Minibinder variants against a Thiomonas arsenitoxydans nitroreductase

The starting design was a 91-residue minibinder, modelled with its second helix lying against helices and strands of the NADH dehydrogenase/NAD(P)H nitroreductase from Thiomonas arsenitoxydans. All structures were predicted, and effects on binding were computed from their interfaces rather than measured.

Target sequence: MILPWRFVHVSDAGRQRLGEAFVQALLERDPDATAQQRSEARAKAARAPFLALAIARPHDDASPEIPPRERLVSLGCALQNMLLLAHAQGFGAGLVSGQAMESRALRDLFRLADNEQAVCFIAVGTVAKAKTSRVRPSPVDFVETL

Starting binder sequence: DDFDFDFDDDDDFDFDFDNMGDPDERRKLIMYFFVQPDKLSDKQKIMALFLMALAVGSPKVQAKLLSTRNLKDLSREDRVELAREVIEEMQ

Modelled complex:
């Protein structure tokens, strides 16, 4: 049985390669990117003490009865477990994505198979500053009865 | 007591994500996390949390992990037992 997702931890040694991949992903979408923009893209790879890429496998011919959307929900549950566990132990955690997720550069770096999609990074570190809670919608805005 | 997982000062704590394919290294990291967390760096603690988040499927164990904000509020015996529950789920 193939799991509907996998994770790739980005080692300290791998952060330089990831930074170059972010630069190449930027150049794919903006060939005229300035040196400052390229430097900022590279710097994203050095953030957070822990960084891992979440990779979805939304399609699996060996288990066609499981819809792709359920596979993505499974990945979301795994990510939420990590966010909650990190918080419970006093760490900060967040999901980080962006246009690089669709890039050839990240696909090549992480050796994504044809049936794999980069979804987001999960970043975990020590909390330097408390974050303000987001305003959430009222239940009447999104809950209906059949 | 031989059951306390009292790690010697000479122990090497070079836990690396590349070593976590070895079940004995995973078990050791998890035991350190619950019993002697002060021996782990923040990165090693985060590695333990990441492995547990992915491997522990039991709602009961997940709920215990989420409700335990400060491990030092638990007795050493309770921390050892929780570590064993987690390790069993990871196997």
């Amino acid at each position: 049985m193939i799991l509907p997702w996998r994770f790739v931890h980005v080692s300290d040694a791998g952060r330089q390669r990831l930074g170059e991949a972010f630069v190449q992903a930027l150049l794919e979408r903006d060939p005229d990117a300035t040196a400052q923009q390229r430097s900022e893209a590279r710097a994203k790879a050095a953030r957070a003490p822990f960084l891992a890429l979440a990779i979805a496998r939304p399609h699996d011919d060996a288990s066609p009865e499981i819809p792709p959307r359920e596979r993505l929900v499974s990945l979301g549950c795994a990510l939420q477990n990590m966010l909650l566990l990190a918080h419970a132990q006093g760490f900060g955690a967040g999901l980080v994505s962006g246009q690089a997720m669709e890039s050839r550069a990240l696909r090549d770096l992480f050796r994504l198979a044809d049936n794999e999609q980069a979804v987001c990074f999960i970043a975990v570190g020590t909390v330097a500053k408390a974050k303000t809670s987001r305003v959430r919608p009222s239940p009447v805005d999104f809950v209906e009865t059949l | 007591d031989d059951f306390d997982f009292d790690f010697d000062d000479d122990d090497d704590f070079d836990f690396d994500f590349d070593n976590m394919g070895d079940p004995d290294e995973r078990r050791k990291l998890i035991m350190y996390f619950f019993v002697q967390p002060d021996k782990l760096s923040d990165k090693q603690k985060i590695m333990a949390l990441f492995l547990m988040a992915l491997a522990v499927g039991s709602p009961k164990v997940q709920a215990k992990l989420l409700s335990t904000r400060n491990l030092k509020d638990l007795s050493r015996e309770d921390r050892v037992e929780l570590a064993r529950e987690v390790i069993e789920e990871m196997q």

Along helix 2, binder I46, L49, F50, A53 and L54 covered a largely nonpolar surface that included target W5, F7, F50, M82, F91 and V124. Binder K43 formed a salt bridge with target D12. Helix 3 rested on target L84 and L85, and the loop after it made hydrogen bonds to target H87 and Q89. Each variant was compared with the parent sequence, the best design up to that point.

1. M20Y, F33N and K45R together were computed to be unfavorable. Binder Y20 gained a hydrogen bond to target H9, and R45 added one to the backbone of target Q89 while staying against target F91. In helix 1, however, N33 lost the packing that phenylalanine had made on target Q89. The new polar contacts may not have repaid that loss.

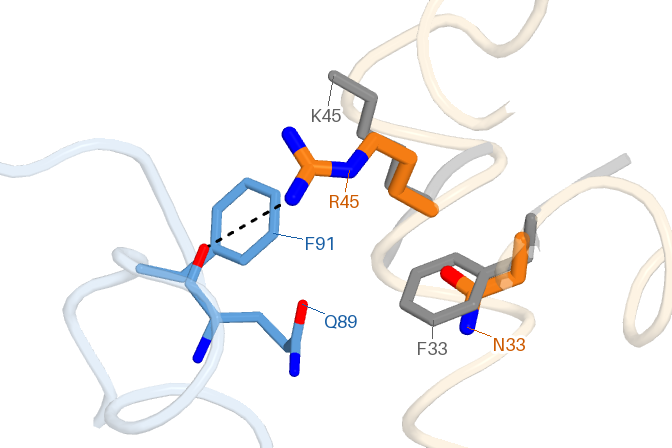
K45R and F33N near target Q89 and F91, with old side chains gray, new ones orange and target residues blue. Here and below, any dashes link polar atoms that lie close in one sampled model; only those that persist from model to model count as bonds in the text.

2. The helix 2 pair A53F and L54V was computed to be unfavorable. Binder F53 reached target L85 in addition to N81 and M82, while the shorter V54 kept target F7 but lost W5. The binder also shifted, perhaps to accommodate a ring where only a methyl group had been.

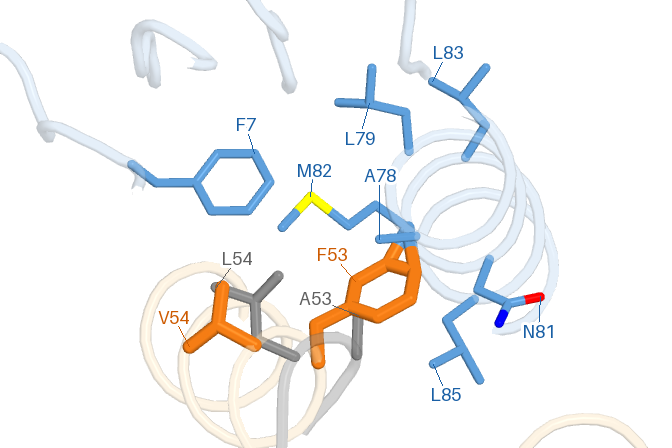
A53F and L54V with target F7, N81, M82, L85 and their neighbors.

3. D1S was computed to be about neutral, and the parent sequence was retained. Neither aspartate nor serine at the binder's N-terminus made a lasting contact with the target.

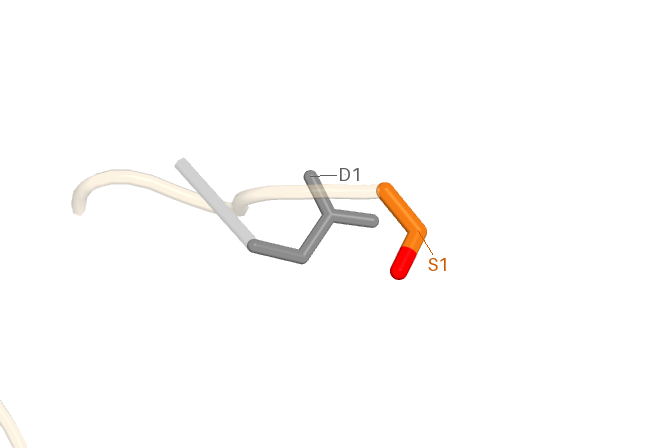
D1S, with the old binder laid onto the new pose and no target residue near enough to draw.

4. Combining I46S, L54F and L71M gave an unfavorable computed result. Binder S46 still met target F50 and V124 but no longer reached F91, which also lost its contact with binder D42. Binder F54 added target A78, and loop position 71 only grazed target Q89, as before. A small polar serine probably covered the nonpolar patch poorly, though its effect was not isolated.

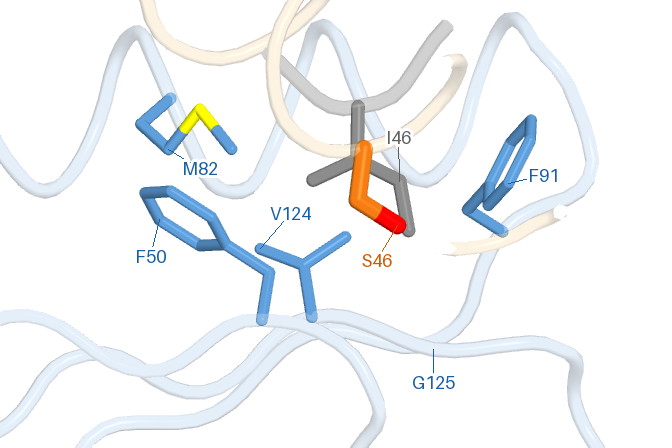
I46S among target F50, M82, F91 and V124.

5. L49H with L65F was computed to be strongly unfavorable. In the parent sequence, binder L49 lay against target M82, Q89 and F91, and L65 in helix 3 against target L85. The variant could not be placed reliably, so its contacts were unknown. A polar ring at 49, extra bulk at 65, or both could have spoiled the fit.

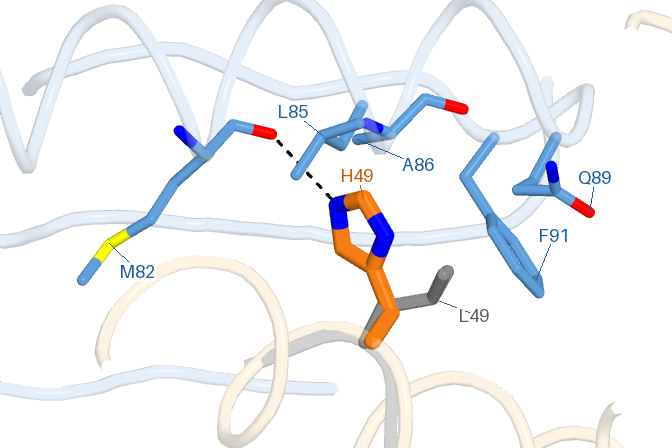
L49H with target M82, L85, A86, Q89 and F91.

6. On its own, binder F50K was strongly unfavorable in the computation. The phenylalanine had sat in the middle of helix 2, among target F7, F50, A52 and M82, and with lysine no dependable binding mode emerged. The likely cause was the cost of burying a charge in this nonpolar pocket.

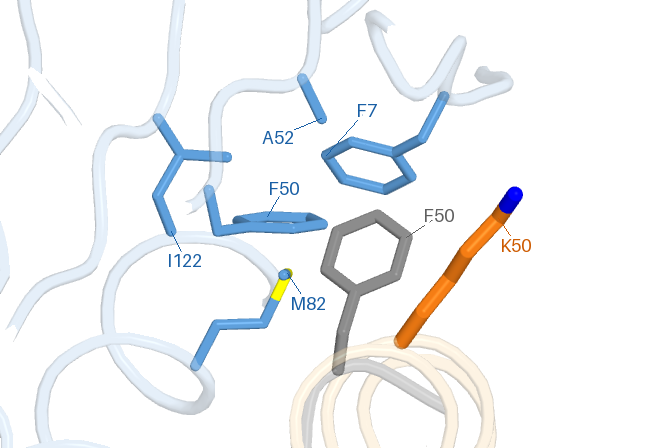
Binder F50K with target F7, F50, A52, M82 and I122.

7. The computed effect of L66M plus L71R was unfavorable. Binder M66 preserved the helix 3 packing on target L84 and L85, and R71 turned a glancing contact with target Q89 into a hydrogen bond. Binder K43 also gained target P49, and binder M47 gained target H9 and F50. These contacts did not explain the result.

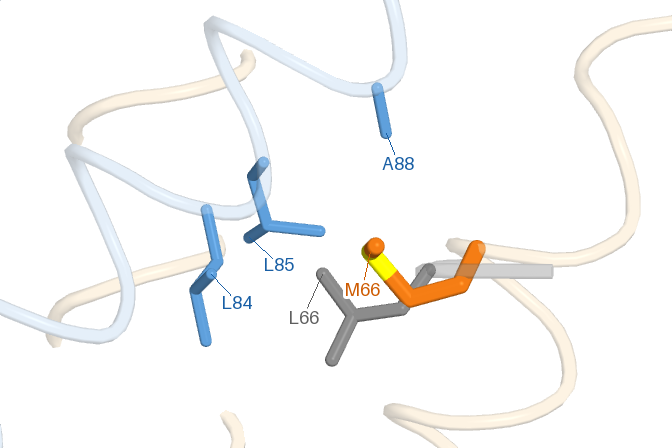
L66M beside target L84, L85 and A88.

8. Binder F50Y was computed to be unfavorable. Tyrosine met target F7, F50, A52 and M82 just as phenylalanine had, but neighboring binder L49 lost target M82. A new hydrogen bond from binder R69 to the backbone of target H87 evidently did not compensate. The pocket seemed to have little use for the hydroxyl's added length and polarity.

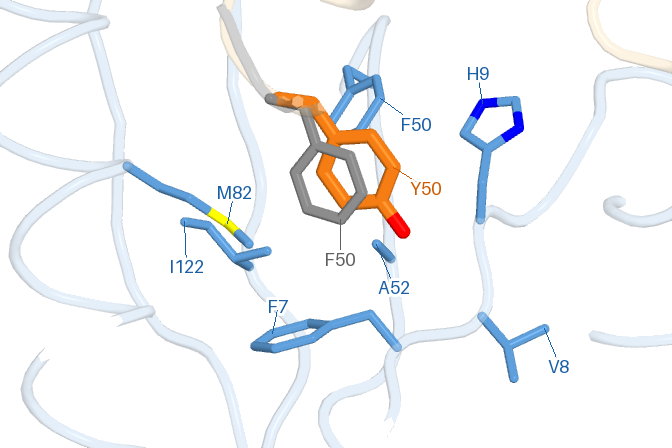
Binder F50Y with target F7, H9, F50, A52 and M82.

9. Together, I46R, L65F and T68D were computed to be highly unfavorable. No trustworthy placement was found for this variant. Previously, binder I46 had covered target F50, F91 and V124, binder L65 had touched target L85, and binder T68 had made a backbone hydrogen bond to target Q89. Charge on the nonpolar patch was a plausible cause, but L65F, shared with variant 5, was also suspect, and T68D could not be excluded.

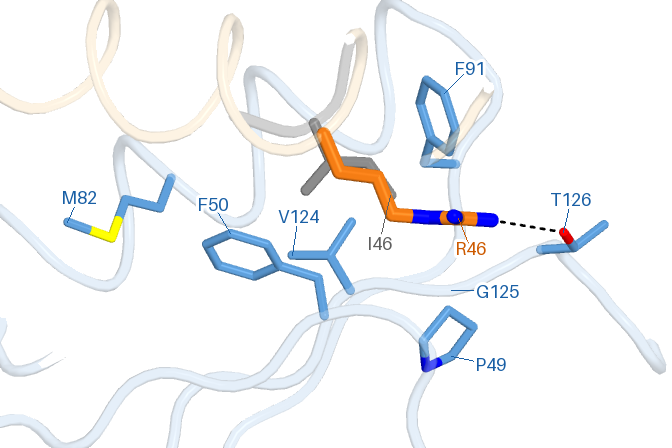
I46R with target P49, F50, M82, F91 and V124.

10. L54I and T68I were computed to be favorable, and both entered the parent sequence. Binder I54 lay on target W5 and F7 as leucine had. In the loop after helix 3, I68 kept the backbone hydrogen bond to target Q89 and added packing on target L85, A88 and Q89. Exchanging threonine's hydroxyl for hydrocarbon may have suited this face of the target helix, although neither change was tested alone.

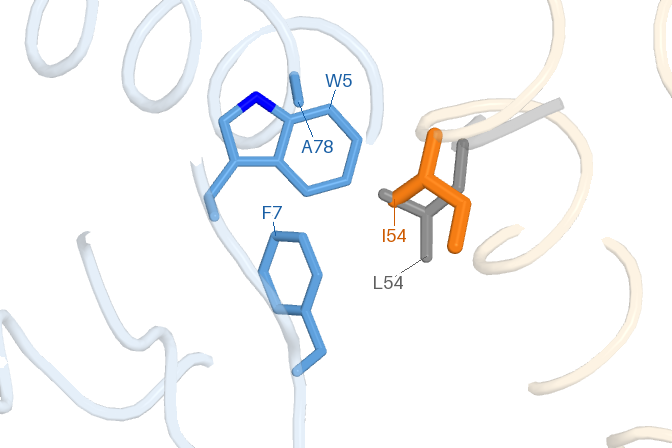
L54I beside target W5, F7 and A78.

11. The reversion I54L, paired with I68P, was computed to be unfavorable. Binder position 54 still touched target W5 and F7, but P68 lost both the packing and the hydrogen bond to target Q89, and the binder moved. Proline lacks a backbone NH and restricts the chain, either of which could have disengaged the loop.

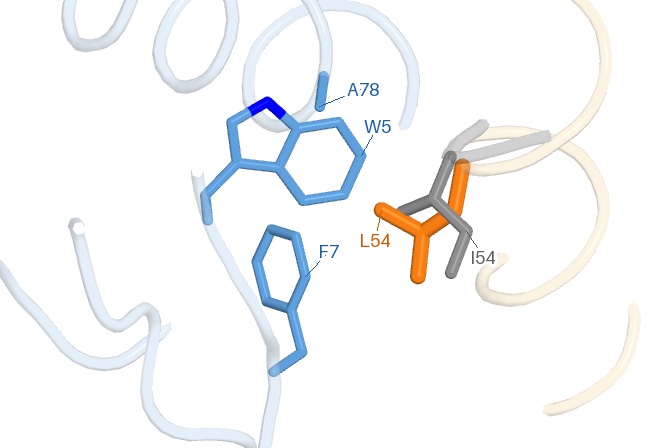
I54L with target W5, F7 and A78.

12. For F17H, F33E and I54L, the computed outcome was strongly unfavorable. Binder H17, in a loop, lost target H9, and binder E33 lost target Q89, while L54 kept the same partners as isoleucine. As in variant 1, replacing outlying phenylalanine with a polar residue may have removed useful packing.

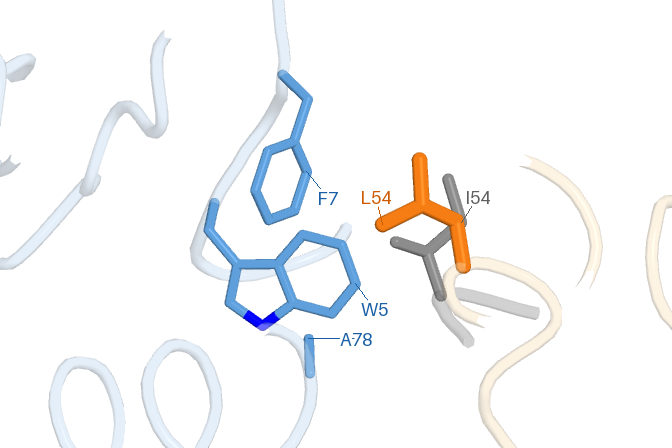
I54L next to target W5, F7 and A78.

13. The single change I30V was computed to be favorable and was carried forward. Neither side chain at this helix 1 position had a stable contact with the target, yet binder A53 gained a backbone hydrogen bond to target N81. Removing a methyl group may have let the helices settle differently, so any benefit was probably indirect.

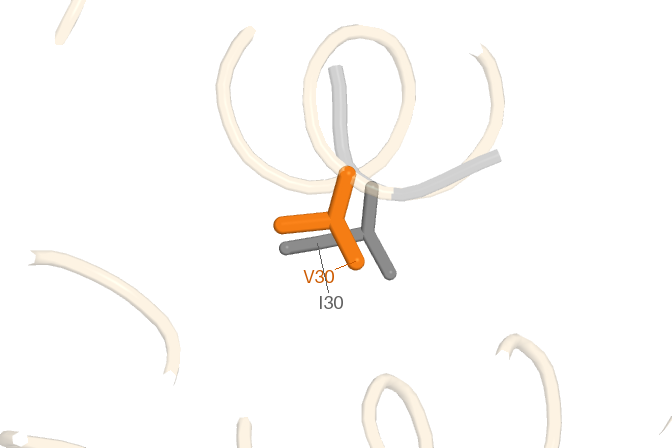
I30V, with no target residue close enough to be drawn.

14. M47L, A53I and I68L in combination were computed to be highly unfavorable. Binder M47 in helix 2 by then rested on target H9 and F50, and leucine lost both. Binder I53 reached target L85 but gave up the backbone hydrogen bond to target N81. Binder L68 lost its hydrogen bond too and only brushed target A88 and Q89. Any of these losses could have contributed.

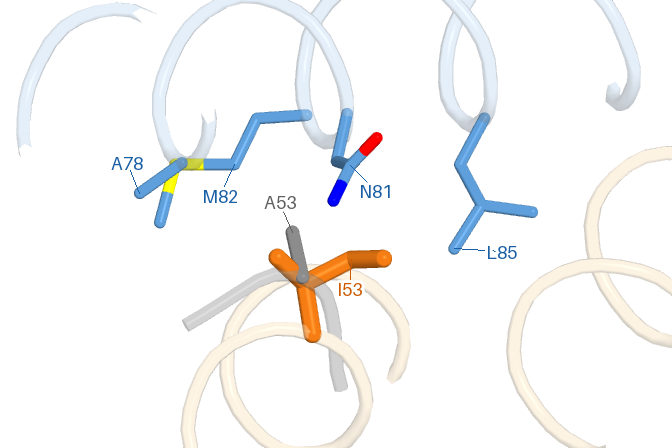
A53I with target A78, N81, M82 and L85.

15. L49F, I54M and V56Y came out strongly unfavorable in the computation. Binder F49 kept target Q89 and F91 but exchanged M82 and L85 for A86. Binder M54 stayed on target W5 and F7, and loop residue Y56 met target W5 where valine had skimmed target N81. Elsewhere, binder A53 lost its hydrogen bond, and binder F50 and I68 lost target A52 and L85, respectively. The larger rings may have propped the interface apart.

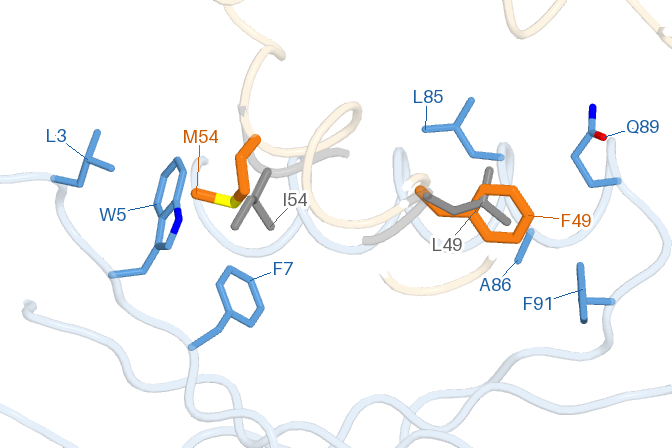
L49F and I54M with target W5, F7, L85, A86, Q89 and F91.

16. E25Q, F50L and Q62M were computed to be favorable, and all three were kept. Binder position 25 in helix 1 had no lasting target contact in either form. Binder L50 held target F7 and M82 but no longer reached target F50 or A52. In helix 3, M62 packed against target N81 and L85, where glutamine had hardly met N81, and binder L66 regained target L84 and L85. Closer helix 3 packing may have outweighed the losses, which included the hydrogen bond from binder A53 and the contacts of binder K45 and I68 with target F91 and L85, respectively. No single change could be credited.

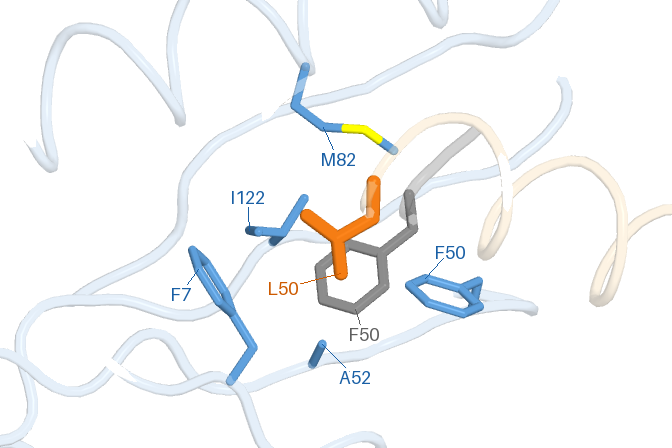
Binder F50L with target F7, F50, A52, M82 and I122.

Variant 16 was the best design overall, carrying E25Q, I30V, F50L, L54I, Q62M and T68I. Its interface was predicted with confidence and was computed to be far more favorable than that of the starting design.

Final binder sequence: DDFDFDFDDDDDFDFDFDNMGDPDQRRKLVMYFFVQPDKLSDKQKIMALLLMAIAVGSPKVMAKLLSIRNLKDLSREDRVELAREVIEEMQ

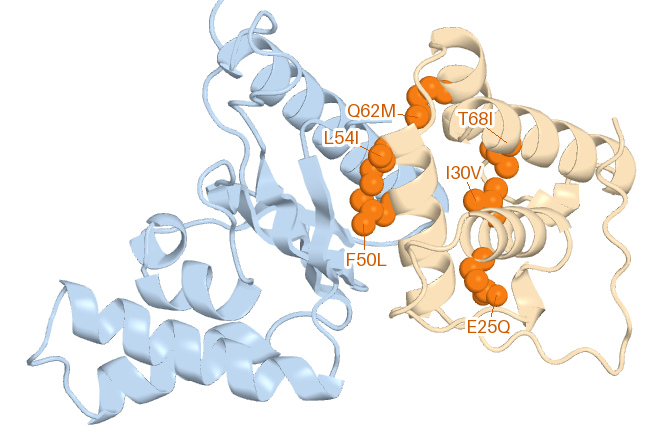
The whole final complex, with the target pale blue, the binder pale orange and side chains that differ from the start as orange spheres.

The predictions favored a nonpolar, moderately sized face on binder helix 2: I46 on target F50, F91 and V124; M47 on target H9 and F50; L49 on target M82, L85, Q89 and F91; leucine or phenylalanine at 50 on target F7 and M82; a small A53 on target N81 and M82; and I54 on target W5 and F7. Around this core, the favored design had binder M62 and L66 against the target helix bearing L85, binder F17 and F33 on target H9 and Q89, a salt bridge from binder K43 to target D12, and a backbone hydrogen bond from binder I68 to target Q89.

The clearest things to avoid were lysine and tyrosine at binder position 50. With less certainty, because the changes came in groups, the predictions also disfavored polar or charged residues at 17, 33, 46 and 49, greater bulk at 49, 53 and 65, and proline, aspartate or leucine at 68. They generally preferred close nonpolar packing to extra side-chain hydrogen bonds at the rim.